# Mutations in a minibinder against a bacterial thioredoxin-dependent peroxiredoxin

The target was a bacterial thioredoxin-dependent peroxiredoxin.

Target sequence: MTSTQRSPTTGDQAPDFTLPAILDQNKTEGAFRLFDTLNKLNSGGVVLFFYPKDNTPGCTIEAIEFTENLEAFAKAGVMIIGISPDPIKMHHKFIDKQSLQVILVSDEEKTALEAYSVWVEKSMFGRKYMGVERSTFLINSKGTIAKAWRKVKVKGHVDEVLEAALAINV

Starting binder sequence: SRSKILEAIVILAKKGLKKAKFMYKVKDVLDKNGASKELIKEVMRVVMKMNGKYDKEYIEKIKKILQ

A model of the two together, with the target as the first chain:
């Protein structure tokens, strides 16, 4: 019997994962497990933002805007986690260069990217390649996806995510 | 103190803030004035519907919640 797995969406249980990350502002390296973090929360949640590549223009703007709004997200009880296929070494450079304060998870093997259906086939000038479809998930403390954004355009996006985060228990 | 909360919300609604910023500032007012989690939830339900804009009917709903 084959199972079919559709793209995770609002109302689904968020796929769990354990991946290398830079965990705090002291740049402590360690394993980030999504459900360990969620289990420590009584209310609120986690934002996962999937982006293609460190230190590219759109990804930089997005990560800086999340950093600039961390106090507001914290007021909602929501932690911000960025995920890309870049190695940890590149995440260190990204944090240093852009003064980021979000947690960054490294998914070189694409396990979380595939579980969230954000590692997709792209086509440019007739050439096909695999890449990250910019996407964001707001996950409540029970592990349910409260809201999903796929094919994200960066302009105005962090405000939309903050609106949803402020409403997570409403 | 609850009249203080209502007055602040009215002032914020008239500033023309973006929805997220309006919501954030209202939540901050509620927190700083010691509002319970239940009161915050009730007020924020109305605040989300206001879209950062002053509206007499929504303000009256908030006033009743704050009583």
């Amino acid at each position: 019997m084959t199972s079919t797995q559709r793209s995770p969406t609002t109302g689904d249980q968020a796929p769990d994962f354990t991946l290398p990350a830079i965990l705090d502002q002291n740049k402590t390296e360690g394993a980030f497990r999504l459900f360990d973090t969620l289990n420590k929360l009584n209310s609120g949640g986690v934002v996962l933002f999937f982006y293609p590549k460190d230190n590219t223009p759109g990804c930089t703007i997005e990560a800086i805007e999340f950093t600039e709004n961390l106090e507001a997200f914290a007021k909602a009880g929501v932690m911000i986690i960025g995920i890309s296929p870049d190695p940890i070494k590149m995440h260190h450079k990204f944090i240093d260069k852009q003064s980021l304060q979000v947690i960054l998870v490294s998914d070189e093997e694409k396990t979380a990217l595939e579980a969230y259906s954000v590692w997709v086939e792209k086509s440019m000038f007739g050439r096909k390649y695999m890449g990250v479809e910019r996407s964001t998930f707001l996950i409540n403390s029970k592990g349910t996806i409260a809201k999903a954004w796929r094919k994200v355009k960066v302009k105005g996006h962090v405000d939309e995510v903050l609106e949803a985060a402020l409403a997570i228990n409403v | 103190s609850r009249s203080k909360i209502l007055e602040a919300i009215v002032i914020l609604a008239k500033k023309g803030l973006k929805k997220a910023k309006f919501m954030y500032k209202v939540k901050d007012v509620l927190d700083k004035n010691g509002a319970s989690k239940e009161l915050i939830k009730e007020v924020m339900r109305v605040v989300m519907k206001m879209n950062g804009k002053y509206d007499k009917e929504y303000i009256e709903k908030i006033k009743k919640i704050l009583q």

All structures and binding effects described here were computed, not measured.

## Mutant 1

Binder Ala20 to Arg and Met48 to Gly had a negative predicted effect relative to the starting design, the first baseline. Ala20, in helix 2, had rested against target Asp159, Leu162 and Glu163, and Met48, in helix 3, against target Ala167 and Val170. The mutant could not be placed reliably. Arginine may have been too large for the alanine's site, while glycine removed a hydrophobic side chain and tends to weaken helices.

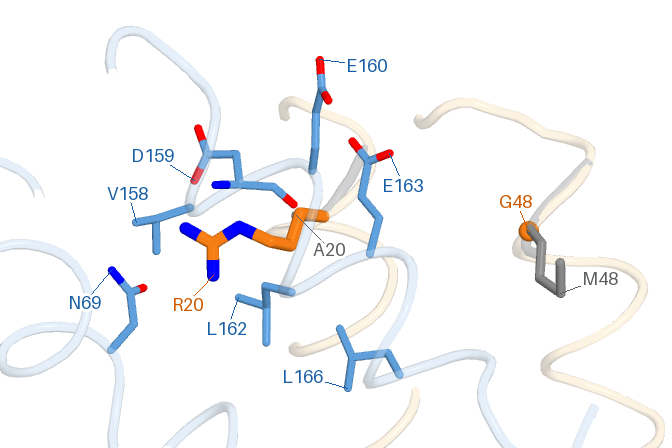
Ala20 to Arg and Met48 to Gly, overlaid on the earlier pose near target Asp159, Leu162 and Glu163, with old side chains gray, new ones orange and target residues blue. In every panel, a dashed line is a polar contact in that particular model; the discussion ignores those that don't recur across predictions.

## Mutant 2

The predicted effect of binder Arg45 to Leu with Met48 to Leu was negative. Both original helix 3 residues had touched target Val170, and Met48 also reached Ala167. Leucine might seem suited to these nonpolar partners, but no dependable binding arrangement emerged, leaving the cause unclear.

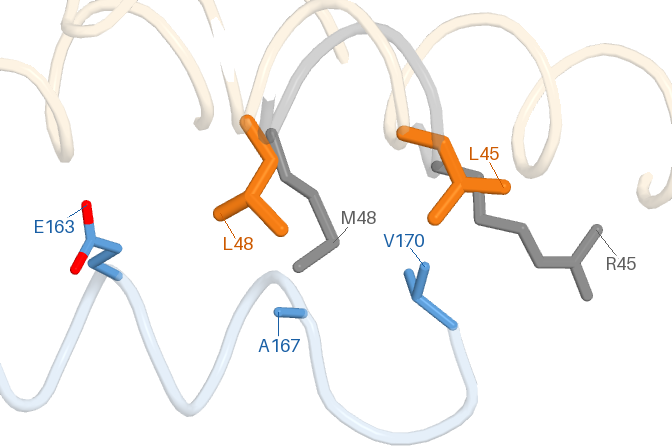
Arg45 to Leu and Met48 to Leu, with target Glu163, Ala167 and Val170.

## Mutant 3

Changing binder Met23 to His and Lys27 to Arg gave a negative predicted effect. In helix 2, Met23 had lain against target Glu163 and Leu166, and Lys27 had hydrogen-bonded to the backbone of target Lys75. The mutant's position was uncertain. A rigid, polar histidine may have covered Leu166 less well than methionine, although the arginine could also have contributed.

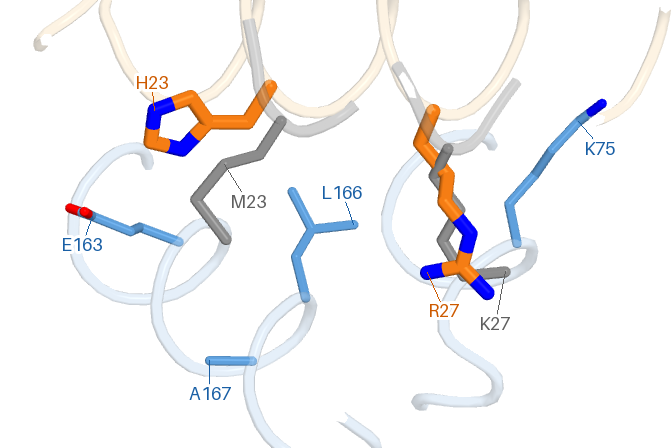
Met23 to His and Lys27 to Arg, with target Lys75, Glu163 and Leu166.

## Mutant 4

Binder Lys27 to Met and Met48 to Ile together had a large positive predicted effect. Met27 gave up the backbone hydrogen bond and instead nestled against target Lys75 and Leu166. Ile48 kept the contacts with target Ala167 and Val170, and binder Asp31 gained a salt bridge to Lys75.

Methionine plausibly helped by covering nonpolar surface and removing a positive charge beside the target's lysine, but its contribution was not separated from that of Ile48. Both mutations entered the baseline.

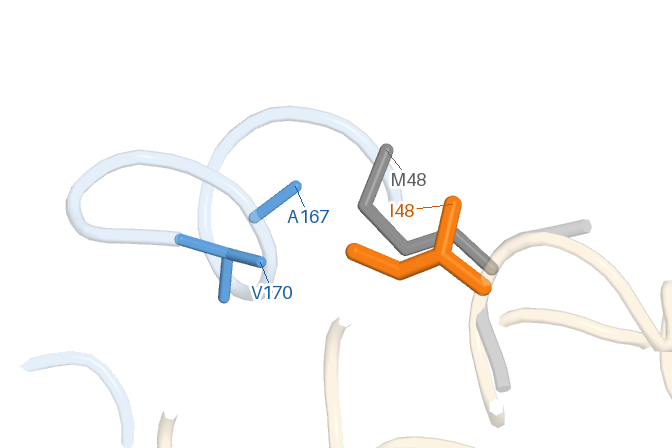
Met48 to Ile, with target Ala167 and Val170.

## Mutant 5

For binder Ala20 to Lys and Tyr24 to Phe, both in helix 2, the predicted effect was strongly negative. Ala20 had touched target Leu162, whereas Lys20 formed a hydrogen bond to target Asn69 and a salt bridge to Asp159. Phe24 kept the tyrosine's contact with target Ala72 but exchanged Lys75 for Leu162.

The binder shifted, losing the salt bridge from its Lys18 to Asp159 and the contact of its Met23 with Leu166. New interactions, including a salt bridge from binder Lys19 to target Glu163, apparently did not compensate. A long side chain at position 20 may have displaced the helix.

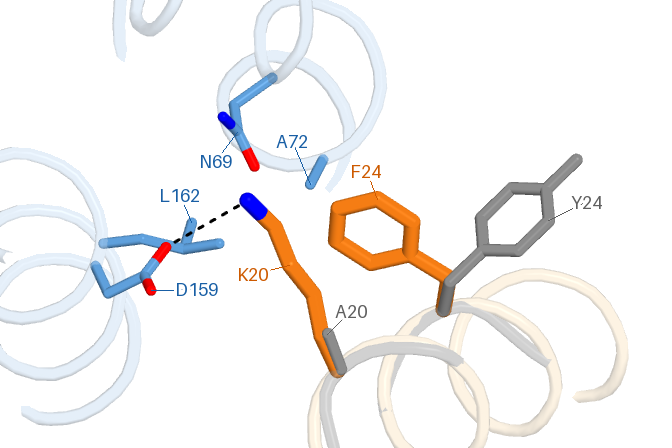
Ala20 to Lys and Tyr24 to Phe, with target Asn69, Ala72, Asp159 and Leu162 and the old binder overlaid on the new pose.

## Mutant 6

A positive predicted effect followed binder Val29 to Leu, in helix 2, and Leu39 to Glu, in helix 3. Neither position touched the target consistently before or after, so contacts did not explain the result. Leucine favors helices more than valine does, and glutamate often suits the start of a helix, so the binder's own fold may have benefited. Both mutations were carried forward.

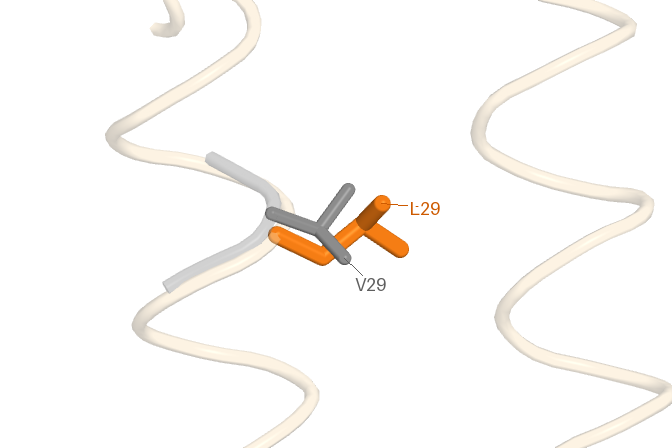
Val29 to Leu, with no target residue close enough to be drawn.

## Mutant 7

Binder Lys18 to Ala with Lys19 to Pro produced a large negative predicted effect. Lys18, in the loop before helix 2, had formed a salt bridge with target Asp159, and alanine made no lasting contact. Lys19 had lain along target Glu163, which proline only grazed. Binder Met23 gained a contact with target Ala167, but this probably counted for little against the loss of both lysines facing the acidic patch.

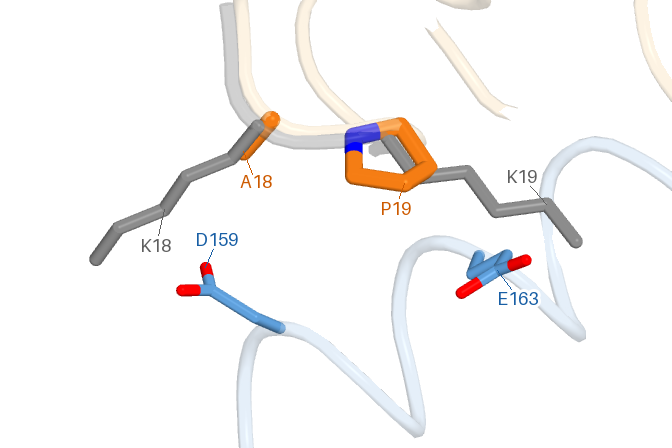
Lys18 to Ala and Lys19 to Pro, with target Asp159 and Glu163.

## Mutant 8

The predicted effect was strongly negative for binder Met23 to Tyr and Met27 to Gln. The methionines had shared target Leu166, with Met23 also touching Glu163 and Met27 touching Lys75. The mutant bound in a different predicted orientation, with Tyr23 against target Ile61 and Gln27 just brushing it. A bulky ring and a polar amide seemed unable to reproduce the flexible, hydrophobic cover over Leu166.

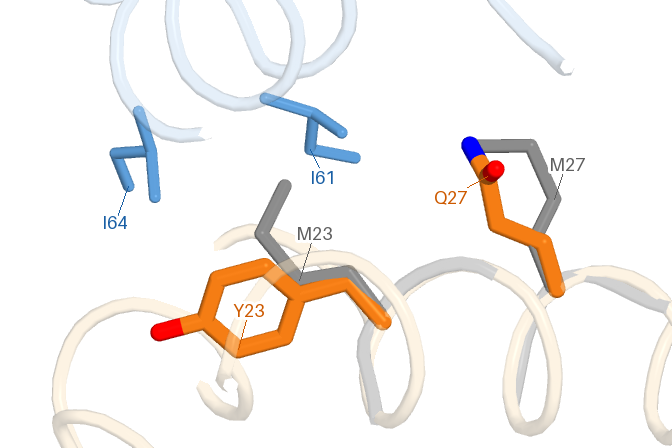
Met23 to Tyr and Met27 to Gln, with target Ile61 and Ile64 and the old binder overlaid on the new pose.

## Mutant 9

Pairing binder Met27 to Gln with Lys41 to Arg had a strongly negative predicted effect. Met27 had contacted target Lys75 and Leu166, while Lys41, in helix 3, had only skimmed target Asn169 and Val170. No well-defined complex was obtained. Since the change at 41 was conservative and peripheral, the polar glutamine beside Leu166 was the likelier cause.

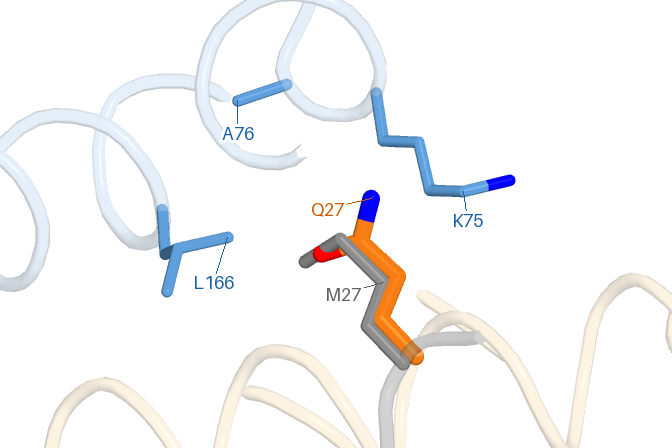
Met27 to Gln, with target Lys75, Ala76 and Leu166.

## Mutant 10

With binder Met23 to Arg and Ile48 to Met, the predicted effect was large and negative. The binder adopted another orientation. Position 23 left target Glu163 and Leu166 for a hydrogen bond to Asn69 and a salt bridge to Asp159. Position 48 moved from target Ala167 and Val170 to Leu162 and Glu163. Met48 had occupied the original site in the starting design, so the charged arginine more probably drove the rearrangement.

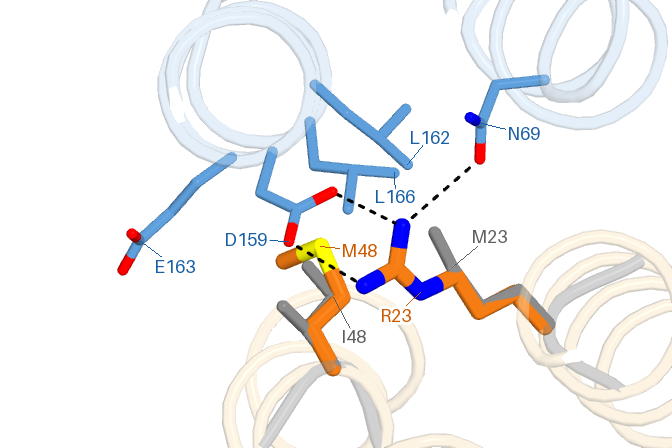
Met23 to Arg and Ile48 to Met, with target Asn69, Asp159, Leu162, Glu163 and Leu166 and the old binder overlaid on the new pose.

## Mutant 11

Binder Lys18 to Ser and Ile48 to Met yielded a positive predicted effect. Ser18 replaced the salt bridge to target Asp159 with a hydrogen bond, and binder Lys19 gained a salt bridge to target Glu163. Met48 touched target Ala167 and Val170, as isoleucine had. A short hydroxyl side chain may have held the loop against Asp159 while letting Lys19 engage its own partner, although neither mutation was tested alone. This mutant became the baseline.

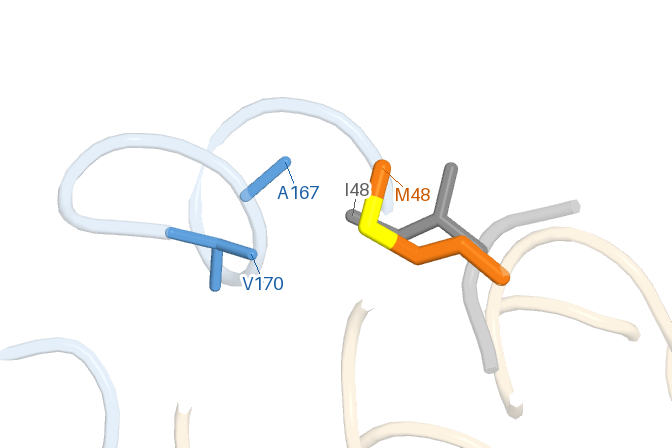
Ile48 to Met, with target Ala167 and Val170.

## Mutant 12

Replacing binder Lys19 with Phe and Lys21 with Ile had a large negative predicted effect. These helix 2 lysines had formed salt bridges with target Glu163 and Asp159, respectively. The mutant had no trustworthy placement, probably because hydrophobic side chains could not complement the carboxylates.

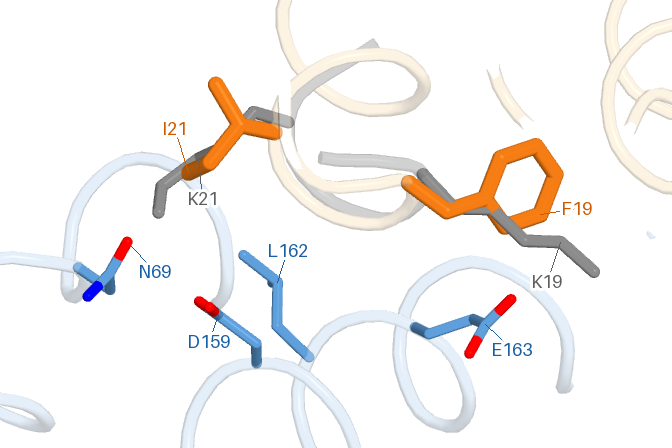
Lys19 to Phe and Lys21 to Ile, with target Asn69, Asp159, Leu162 and Glu163.

## Mutant 13

The combination of binder Met23 to Tyr and Met27 to Lys was strongly negative in its predicted effect. It removed both methionines covering target Leu166, and the mutant's location could not be resolved. Tyrosine may have crowded the site by target Glu163, while lysine returned a positive charge to the vicinity of target Lys75.

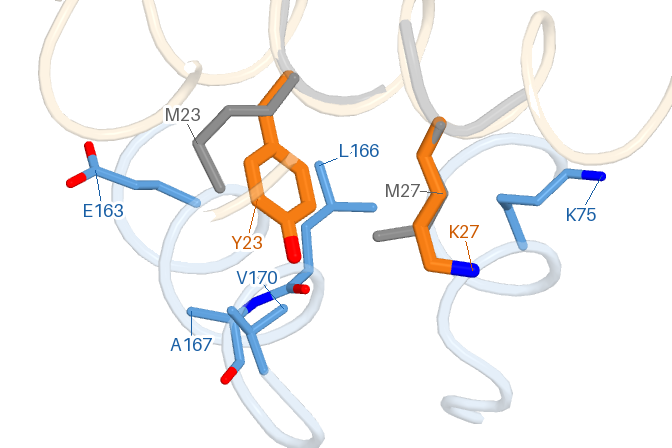
Met23 to Tyr and Met27 to Lys, overlaid on the earlier pose near target Lys75, Glu163 and Leu166.

## Mutant 14

Binder Ser18 to Lys and Met27 to Lys, both reversions to the starting sequence, had a large negative predicted effect. Lys18 restored the salt bridge to target Asp159 in place of the hydrogen bond, but Lys27 made only marginal contact with target Lys75 and Leu166. Binder Lys19 lost its salt bridge to target Glu163, binder Asp28 its close fit against Lys75, and binder Met44 its contact with target Val170. The interface thus appeared to loosen well beyond the mutated positions.

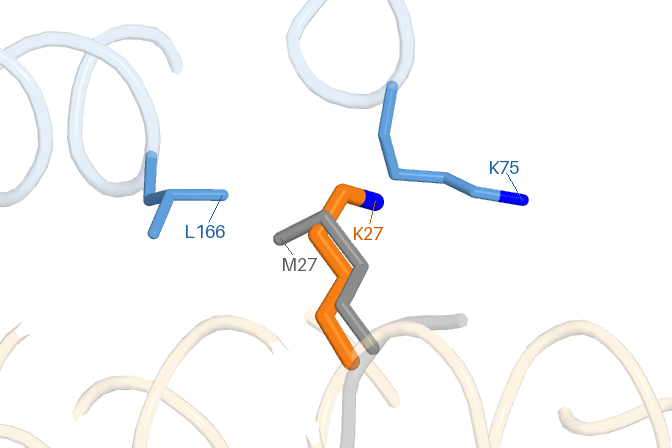
Met27 to Lys, with target Lys75 and Leu166.

## Mutant 15

The predicted effect of binder Ala20 to Leu with Lys41 to Gln was strongly negative. Ala20 had fitted against target Asp159, Leu162 and Glu163, whereas Lys41 had scarcely reached target Asn169 and Val170. The mutant could not be positioned with certainty. Leucine at 20 had now fared poorly alongside arginine and lysine, suggesting that size was the constraint, although each was accompanied by another mutation.

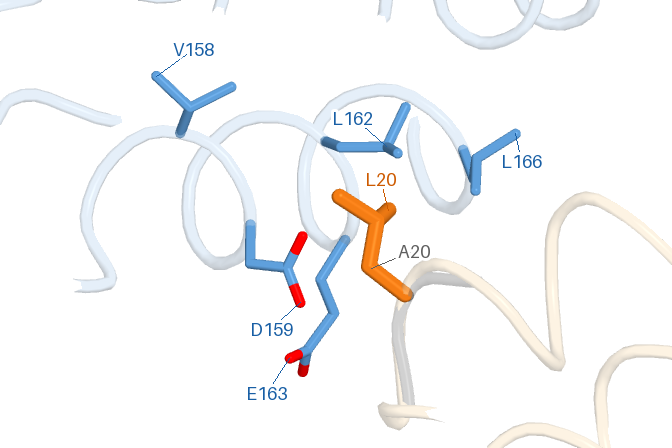
Ala20 to Leu, overlaid on the earlier pose near target Asp159, Leu162 and Glu163.

## Mutant 16

Binder Ser18 to Lys with Arg45 to Lys had a negative predicted effect. Position 18 again traded its hydrogen bond with target Asp159 for a salt bridge. Lys45 kept the arginine's contact with target Val170, which binder Lys41 gained and binder Met44 lost. These modest changes did not identify a cause. The penalty was smaller than in mutant 14, which also carried Lys18, consistent with an additional cost there from losing Met27.

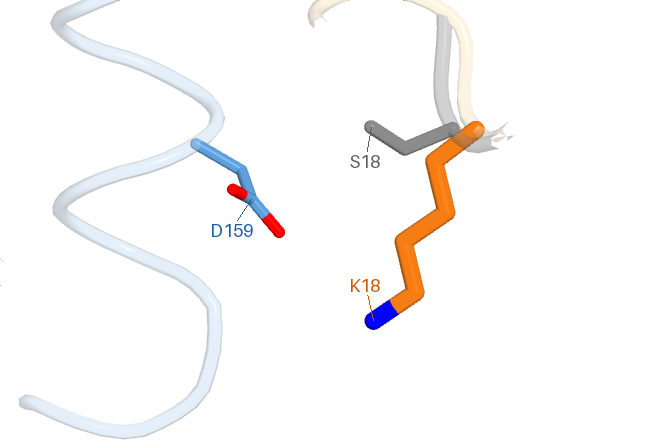
Ser18 to Lys, with target Asp159.

## Final design and target preferences

Mutant 11 was the best design overall, with a large positive predicted effect relative to the start and a confidently modelled interface. It retained Lys18 to Ser, Lys27 to Met, Val29 to Leu and Leu39 to Glu, while position 48 had returned to methionine.

Final binder sequence: SRSKILEAIVILAKKGLSKAKFMYKVMDLLDKNGASKEEIKEVMRVVMKMNGKYDKEYIEKIKKILQ

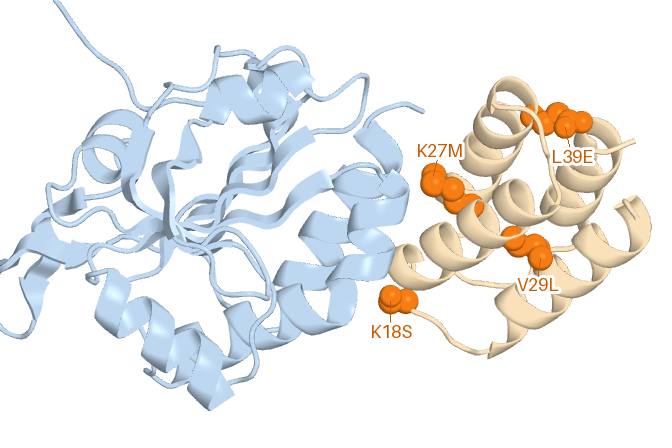
The final complex, with the target pale blue, the binder pale orange and side chains that differ from the start as orange spheres.

The predictions favored a hydrophobic center with polar edges, presented mainly by binder helix 2, although the paired mutations make each positional preference an inference. At the center, binder Met23, Tyr24 and Met27 covered target Leu166, with Tyr24 also reaching Ala72 and Lys75. Binder position 20 favored a small alanine against target Asp159, Leu162 and Glu163.

At one edge, target Asp159 and Glu163 were best matched by a hydrogen-bonding serine at binder position 18 and lysines at 19 and 21. At the other, target Lys75 paired with binder Asp28 and Asp31. In helix 3, binder Met44, Arg45 and Met48 met target Val170, and either methionine or isoleucine at 48 also reached Ala167. Away from the interface, binder Leu29 and Glu39 were favored as a pair.

The predictions argued against larger residues at binder position 20, polar, charged or aromatic replacements for Met23, glutamine or lysine at 27, and nonpolar replacements for the lysines facing the acidic patch. New salt bridges did not appear to compensate for moving the binder's methionines off target Leu166.